# Fitting a minibinder to a mycobacterial DoxX protein

The starting design is a 91-residue minibinder with two helices, and the model cannot place it confidently on its target, a DoxX family protein from Mycobacteriaceae.

Target sequence: MPKQNSRAATIAGLALAGAGLAHFAVPQLFEGVTKQAFPDNTRQHVYIDGGIETAVGLGLAAQQTRKLAFIGLIGYLLYLTGNAVRNR

Starting binder: PEEEPSSSEEERRALQQSIVGQALVTQTIVAVVVVVVPDELRNFLEEHPGPEGEELLRELDRLEREAERIAYQALKTMVRILERALEEERQ

Predicted starting complex, target first:
Amino acid sequence: MPKQNSRAATIAGLALAGAGLAHFAVPQLFEGVTKQAFPDNTRQHVYIDGGIETAVGLGLAAQQTRKLAFIGLIGYLLYLTGNAVRNR
Amino acid sequence: PEEEPSSSEEERRALQQSIVGQALVTQTIVAVVVVVVPDELRNFLEEHPGPEGEELLRELDRLEREAERIAYQALKTMVRILERALEEERQ
Repeated sequence: MPKQNSRAATIAGLALAGAGLAHFAVPQLFEGVTKQAFPDNTRQHVYIDGGIETAVGLGLAAQQTRKLAFIGLIGYLLYLTGNAVRNR
Repeated sequence: PEEEPSSSEEERRALQQSIVGQALVTQTIVAVVVVVVPDELRNFLEEHPGPEGEELLRELDRLEREAERIAYQALKTMVRILERALEEERQ
């Protein structure tokens, strides 16, 4: 009787948090693509993206904050999309 | 004064690594959306029972298993990337 969506959400949240931490450890992996959305101050935006992804991932991993973290994820996606369109 | 074959290969590798990193983040975000979004849809379908609703609930369960598998692969790949980066910094 384990809740399948609860376990899957925890694993997915931890994976996203890991991806966010990778931005701080290996920012050069993300600069090439990040430059397309943020051509100025690209390294700073890599760190900002990493921070947001880490926080959202950890929030999704916990049931108490999952709904709030989902709202944050939607906002993050809108933020990325808006900047990509604006810098085209 | 350019070394096109060597420089071009290094530039291609660097671009491929950046694309791989972003693809992993995208896959993780997609997996999270697939897991989180169906909770709202599931609640709606439970309030409106019917044979079509039951089939959709089965498909949502299938998508949740696939999303978990994708998230697990993304996590393993992120660990490999971090391990490689730490080895380079030790030198």

Every structure and binding outcome here is a computer prediction, with nothing measured. Each step makes replacements in the baseline, the best binder so far. Replaced residues are always the binder's, and the partners they touch are the target's.

## 1. Y72L

Tyr72, on the second helix, has no reliable contacts to begin with. Is the predicted effect of Y72L on affinity positive, negative, or null?

Positive, so this becomes the baseline. The binder now has a defined pose, with Leu72 against the target's Ile11. Leucine's compact, nonpolar side chain plausibly suits that aliphatic neighbor.

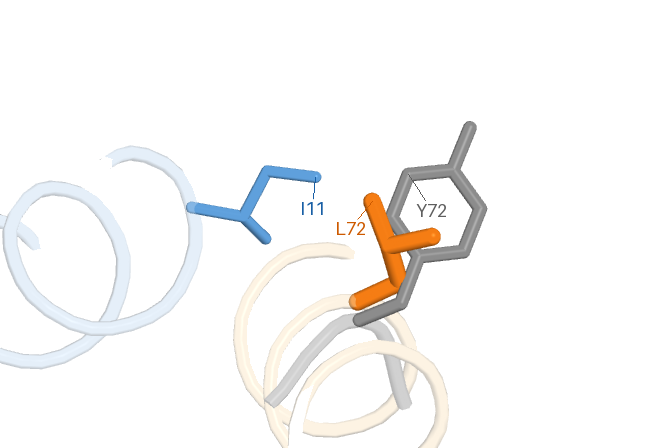
Y72L beside Ile11, with the old side chain gray, the new one orange and target residues blue. In every panel, a dashed line is a polar contact in that particular model; only those that persist from model to model count as bonds in the text.

## 2. I81F

Ile81, farther along that helix, rests on the target's Val26 and Leu29. Would you say I81F pushes predicted affinity up or down?

Down. The pose becomes uncertain, perhaps because the rigid ring fits poorly in this version of the interface.

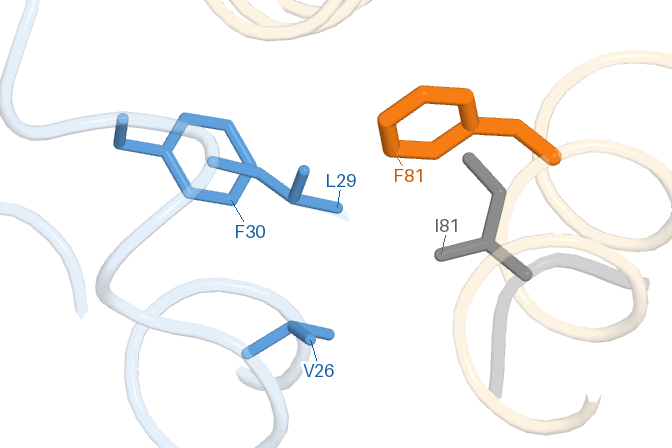
I81F with the target's Val26, Leu29 and Phe30.

## 3. N43D and M78Q

Asn43, on the first helix, has no lasting partner, while Met78 lies against the target's Ala19. In the model, do N43D and M78Q tighten or loosen the complex?

They loosen it, and no dependable pose remains. A polar amide may be a poor cover for alanine's methyl group, though either replacement could be responsible.

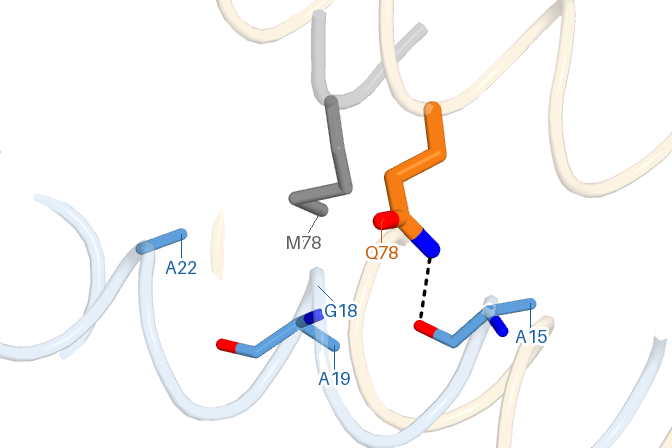
M78Q near the target's Ala15, Gly18, Ala19 and Ala22.

## 4. D39E, N43D, I81F and E89Q

Of the residues replaced, only Ile81 has steady partners, Val26 and Leu29. Might the variant with D39E, N43D, I81F and E89Q be expected to bind more poorly?

No, it should bind better, and all four carry forward. Glu39 hydrogen-bonds to the target's Ser6 and forms a salt bridge with Arg66. Phe81 keeps Leu29, while Asp43 and Gln89 only graze the target. Glutamate's extra reach is an appealing explanation, but it is not tested alone.

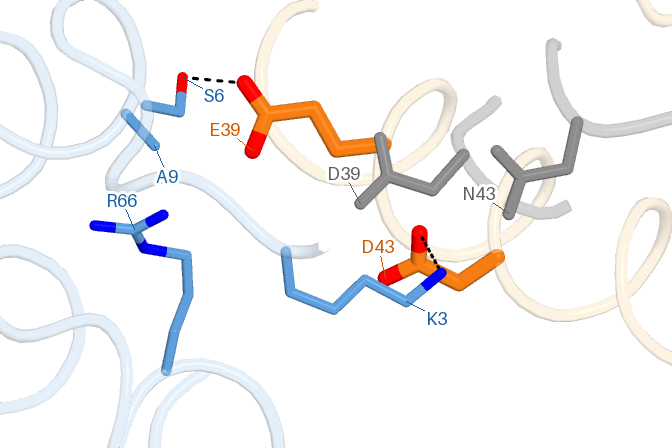
D39E and N43D with the target's Lys3, Ser6, Ala9 and Arg66.

## 5. S18D and E64D

Ser18, on the first helix, hydrogen-bonds to the target backbone at Leu29, Phe30, Gly32 and Val33. Glu64, on the second, has no regular partner. True or false: S18D with E64D weakens predicted binding.

True. Asp64 meets the target's Asn5, but Asp18 keeps its backbone bond only to Val33. Unlike a hydroxyl, a carboxylate cannot donate hydrogen bonds to carbonyls, which may explain the loss.

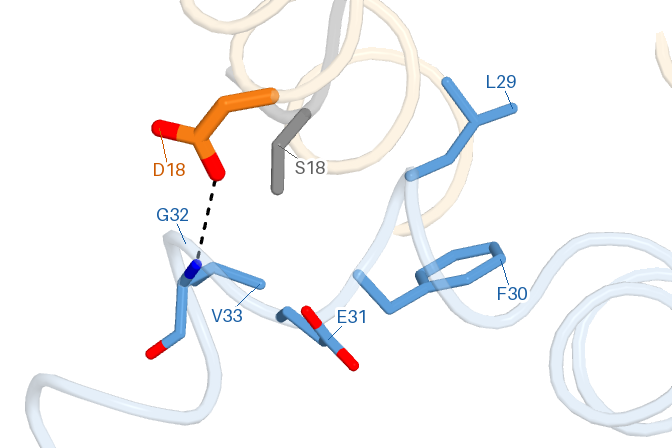
S18D beside the target's stretch from Leu29 to Val33.

## 6. V35L and D43E

Val35, on the first helix, nestles against the target's Ala8 and Ala9, and Asp43 skims Lys3. What do V35L and D43E do to computed affinity?

They lower it sharply, leaving the pose unresolved. Leucine may match the alanine surface less well than valine does, although the pair hides each replacement's share.

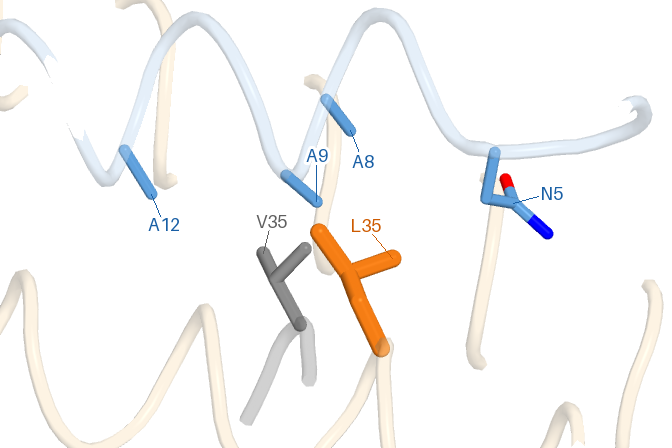
V35L with the target's Asn5, Ala8, Ala9 and Ala12.

## 7. V35Y, V37L, E39W and L72W

Val35 covers Ala8 and Ala9, Val37 touches Phe70, Glu39 bonds to Ser6 and Arg66, and Leu72 meets Ile11. Which way do you think V35Y, V37L, E39W and L72W move predicted affinity?

Down. Leu37 and Trp72 keep their partners, but Tyr35 finds none. Trp39 leans on the target's Lys3 and Arg66 without a salt bridge. The added bulk probably fails to repay the lost fit and charge pairing.

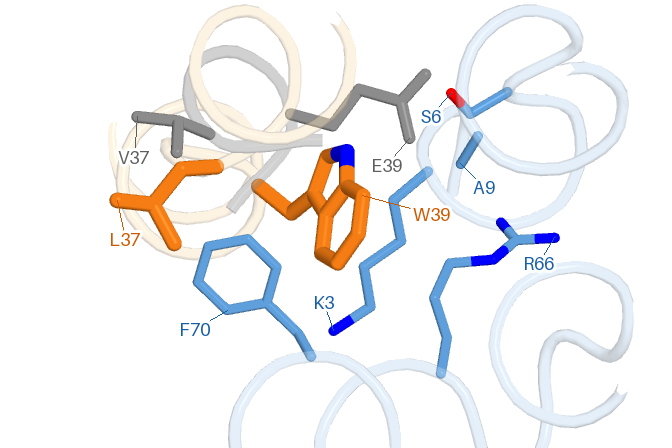
E39W and V37L near the target's Lys3, Ser6, Arg66 and Phe70.

## 8. I19W and D43E

Ile19, on the first helix, touches the target's Val33, and Asp43 brushes Lys3. Do I19W and D43E tighten or loosen the modelled complex?

Neither, to any clear degree, so the baseline stays. Trp19 still meets Val33, and Glu43 gains a salt bridge to Lys67 with no net benefit. Since D43E is tolerated here, V35L becomes the likelier culprit in step 6.

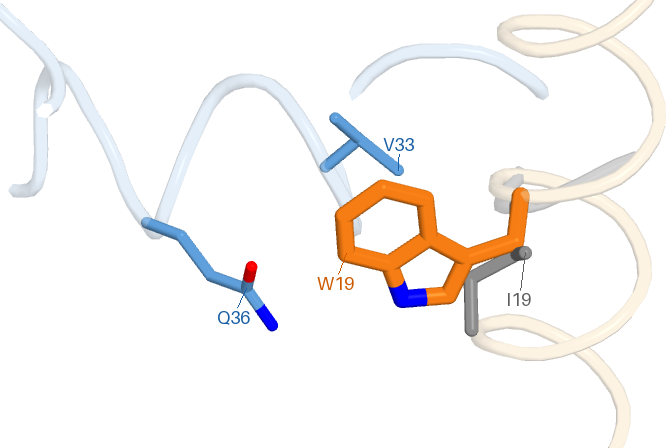
I19W with the target's Val33 and Gln36.

## 9. V34E and E40L

On the first helix, Val34 has no consistent contact, while Glu40 forms a salt bridge with the target's Lys67. Should we expect poorer binding from V34E and E40L?

No, predicted binding improves, and both join the baseline. Glu34 remains unengaged, while Leu40 lies across Lys67 and Phe70. Covering lysine's hydrocarbon stem and the aromatic ring may be worth more than an exposed charge pair.

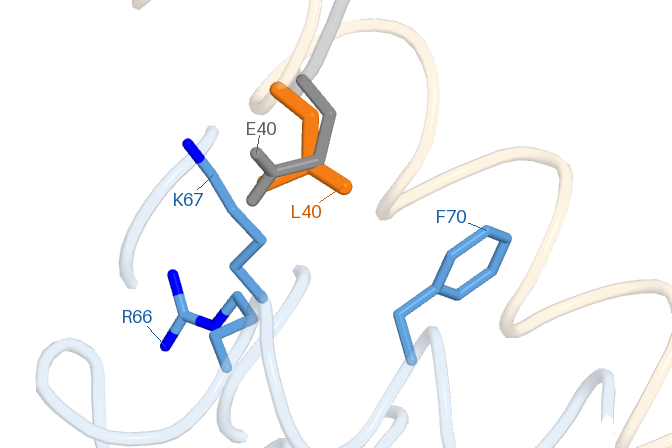
E40L with the target's Arg66, Lys67 and Phe70.

## 10. E68A and M78Q

On the second helix, Glu68 pairs with the target's Arg7 and Met78 covers Ala19. True or false: with E68A and M78Q, the modelled binder falls short of the baseline.

True, by a wide margin, and its placement becomes unreliable. Removing a charge partner and a hydrophobic contact together likely weakens this helix's hold.

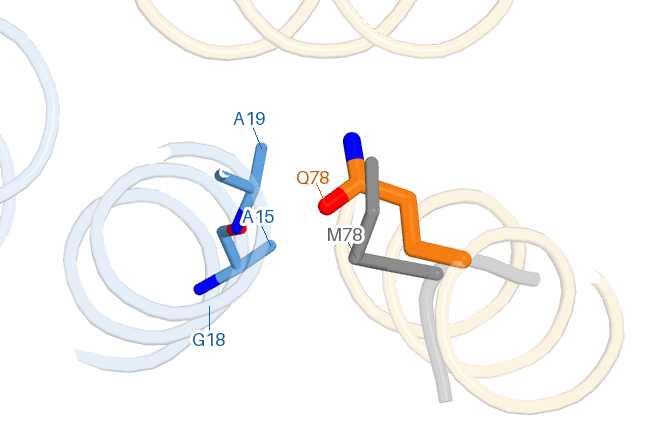
M78Q near the target's Ala15, Gly18 and Ala19.

## 11. Q17M, V33T, L40F and A74R

Gln17 touches the target's Leu29, and Leu40 covers Lys67 and Phe70. The binder's Val33 and Ala74 just reach Phe70 and Ala15, respectively. Is the predicted effect of Q17M, V33T, L40F and A74R positive, negative, or null?

Strongly negative, with no settled pose. A long, charged arginine beside a nonpolar surface is one suspect, but the four cannot be separated.

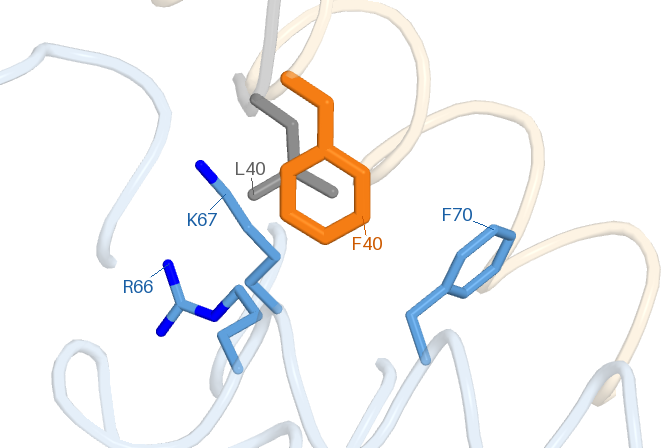
L40F with the target's Arg66, Lys67 and Phe70.

## 12. E64D and E68A

Glu64 now hydrogen-bonds to the target's Asn5, and Glu68 pairs with Arg7. Would you call predicted affinity up or down after E64D and E68A?

Far down. Asp64 touches Asn5 without the hydrogen bond, and Ala68 only brushes Ala8. Losing both polar links probably loosens the grip on this end of the target.

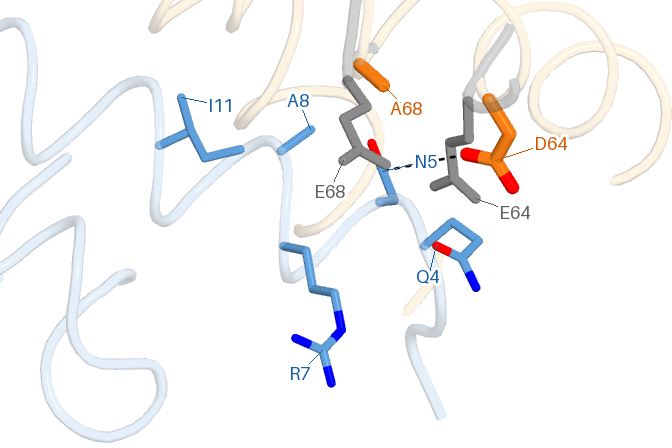
E64D and E68A near the target's Asn5, Arg7, Ala8 and Ile11.

## 13. S18Y and L82T

Ser18 bonds to the target backbone around Gly32, and Leu82, on the second helix, rests on Ala22. In the model, do S18Y and L82T tighten or loosen the complex?

They tighten it greatly, giving a new baseline. Tyr18 gives up the backbone bonds, stays against Gly32 and Val33, and hydrogen-bonds to Gln36. Thr82 keeps Ala22. The binder's Val20, Leu24 and Glu39 also gain contacts, so the benefit may come from better seating overall.

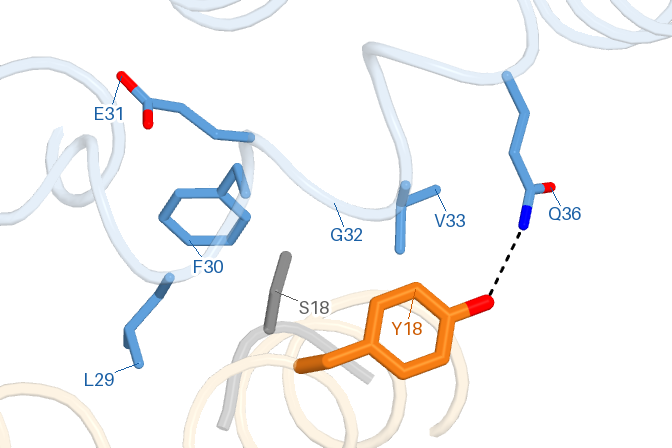
S18Y with the target's Gly32, Val33 and Gln36.

## 14. V33L and E68A

The binder's Val33 grazes the target's Phe70, while Glu68 lies along Arg7 and pairs with its charge. Might V33L with E68A be expected to bind more poorly?

Yes, much more poorly, and the model loses the pose. Every variant containing E68A has suffered badly, which suggests the salt bridge matters, though E68A never appears alone.

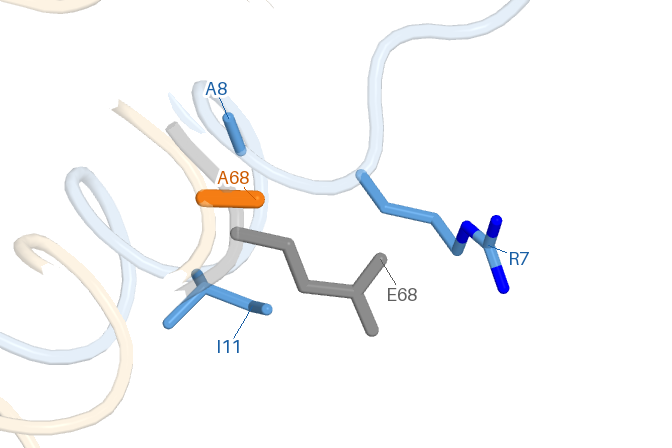
E68A with the target's Arg7, Ala8 and Ile11.

## 15. Y18T and E64D

Tyr18 touches the target's Gly32 and Val33 and bonds to Gln36, while Glu64 bonds to Asn5. True or false: Y18T with E64D is predicted to bind less well than the baseline.

False. It should bind better, and both are kept. Thr18 touches only Gly32, and Asp64 preserves the Asn5 bond. These contacts do not explain the gain, but tyrosine's ring is evidently dispensable.

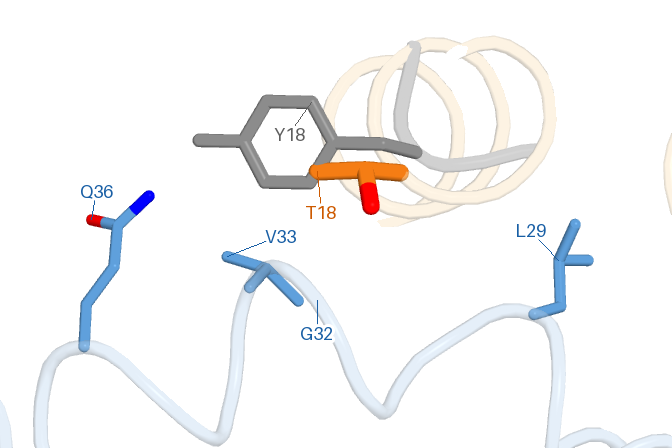
Y18T near the target's Leu29, Gly32, Val33 and Gln36.

## 16. V35A and M78Q

Val35 covers the target's Ala8, Ala9 and Ala12, and Met78 spans Ala15, Gly18 and Ala19. How do V35A and M78Q affect computed affinity?

It drops steeply. Ala35 loses Ala12, Gln78 loses Ala15, and the binder's Val36, Leu40 and Ala71 shed contacts too. Small target residues probably depend on the binder to supply well-fitted nonpolar bulk.

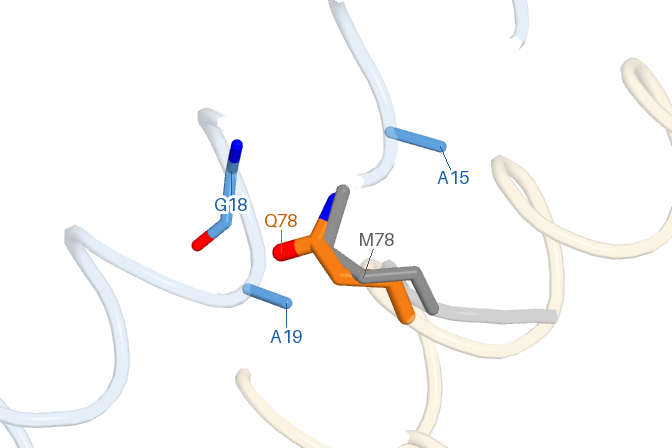
M78Q beside the target's Ala15, Gly18 and Ala19.

## What the predictions favor

The best design comes from step 15, with a confident pose and far better predicted binding than the start.

Final binder: PEEEPSSSEEERRALQQTIVGQALVTQTIVAVVEVVVPELLRDFLEEHPGPEGEELLRELDRLDREAERIALQALKTMVRFTERALEEQRQ

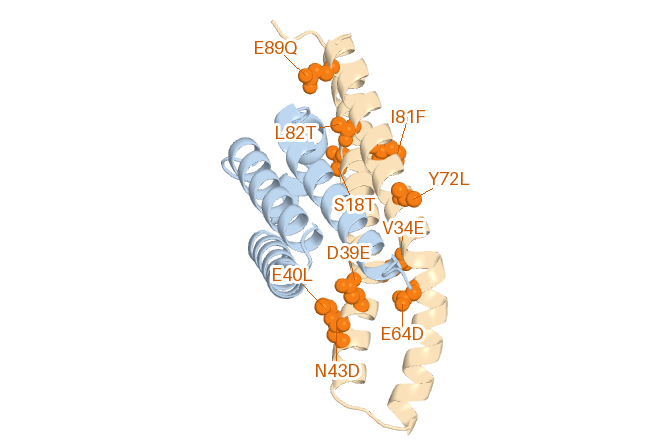
The final complex, with the target pale blue, the binder pale orange and side chains that differ from the start as orange spheres.

The predictions favor fitted nonpolar side chains along the target's alanine-rich helix: the binder's Val35 over Ala8, Ala9 and Ala12, Leu72 and Leu75 on Ile11, and Met78 across Ala15, Gly18 and Ala19. The binder's Val36, Val37 and Leu40 cover the target's Phe70, while Val20, Leu24 and Val25 meet its Leu29 and Phe30.

At the edge, the favored design pairs acids with polar partners on the target: Glu68 with Arg7, Glu39 with Arg66 and Asp64 with Asn5. Binder position 18 does well with uncharged, hydroxyl-bearing residues.

The replacements to avoid, judging from combined changes, are alanine at 68, glutamine at 78, aspartate at 18, and either enlarging or shrinking Val35. Context matters too: I81F lowers predicted affinity alone, yet belongs to the best design.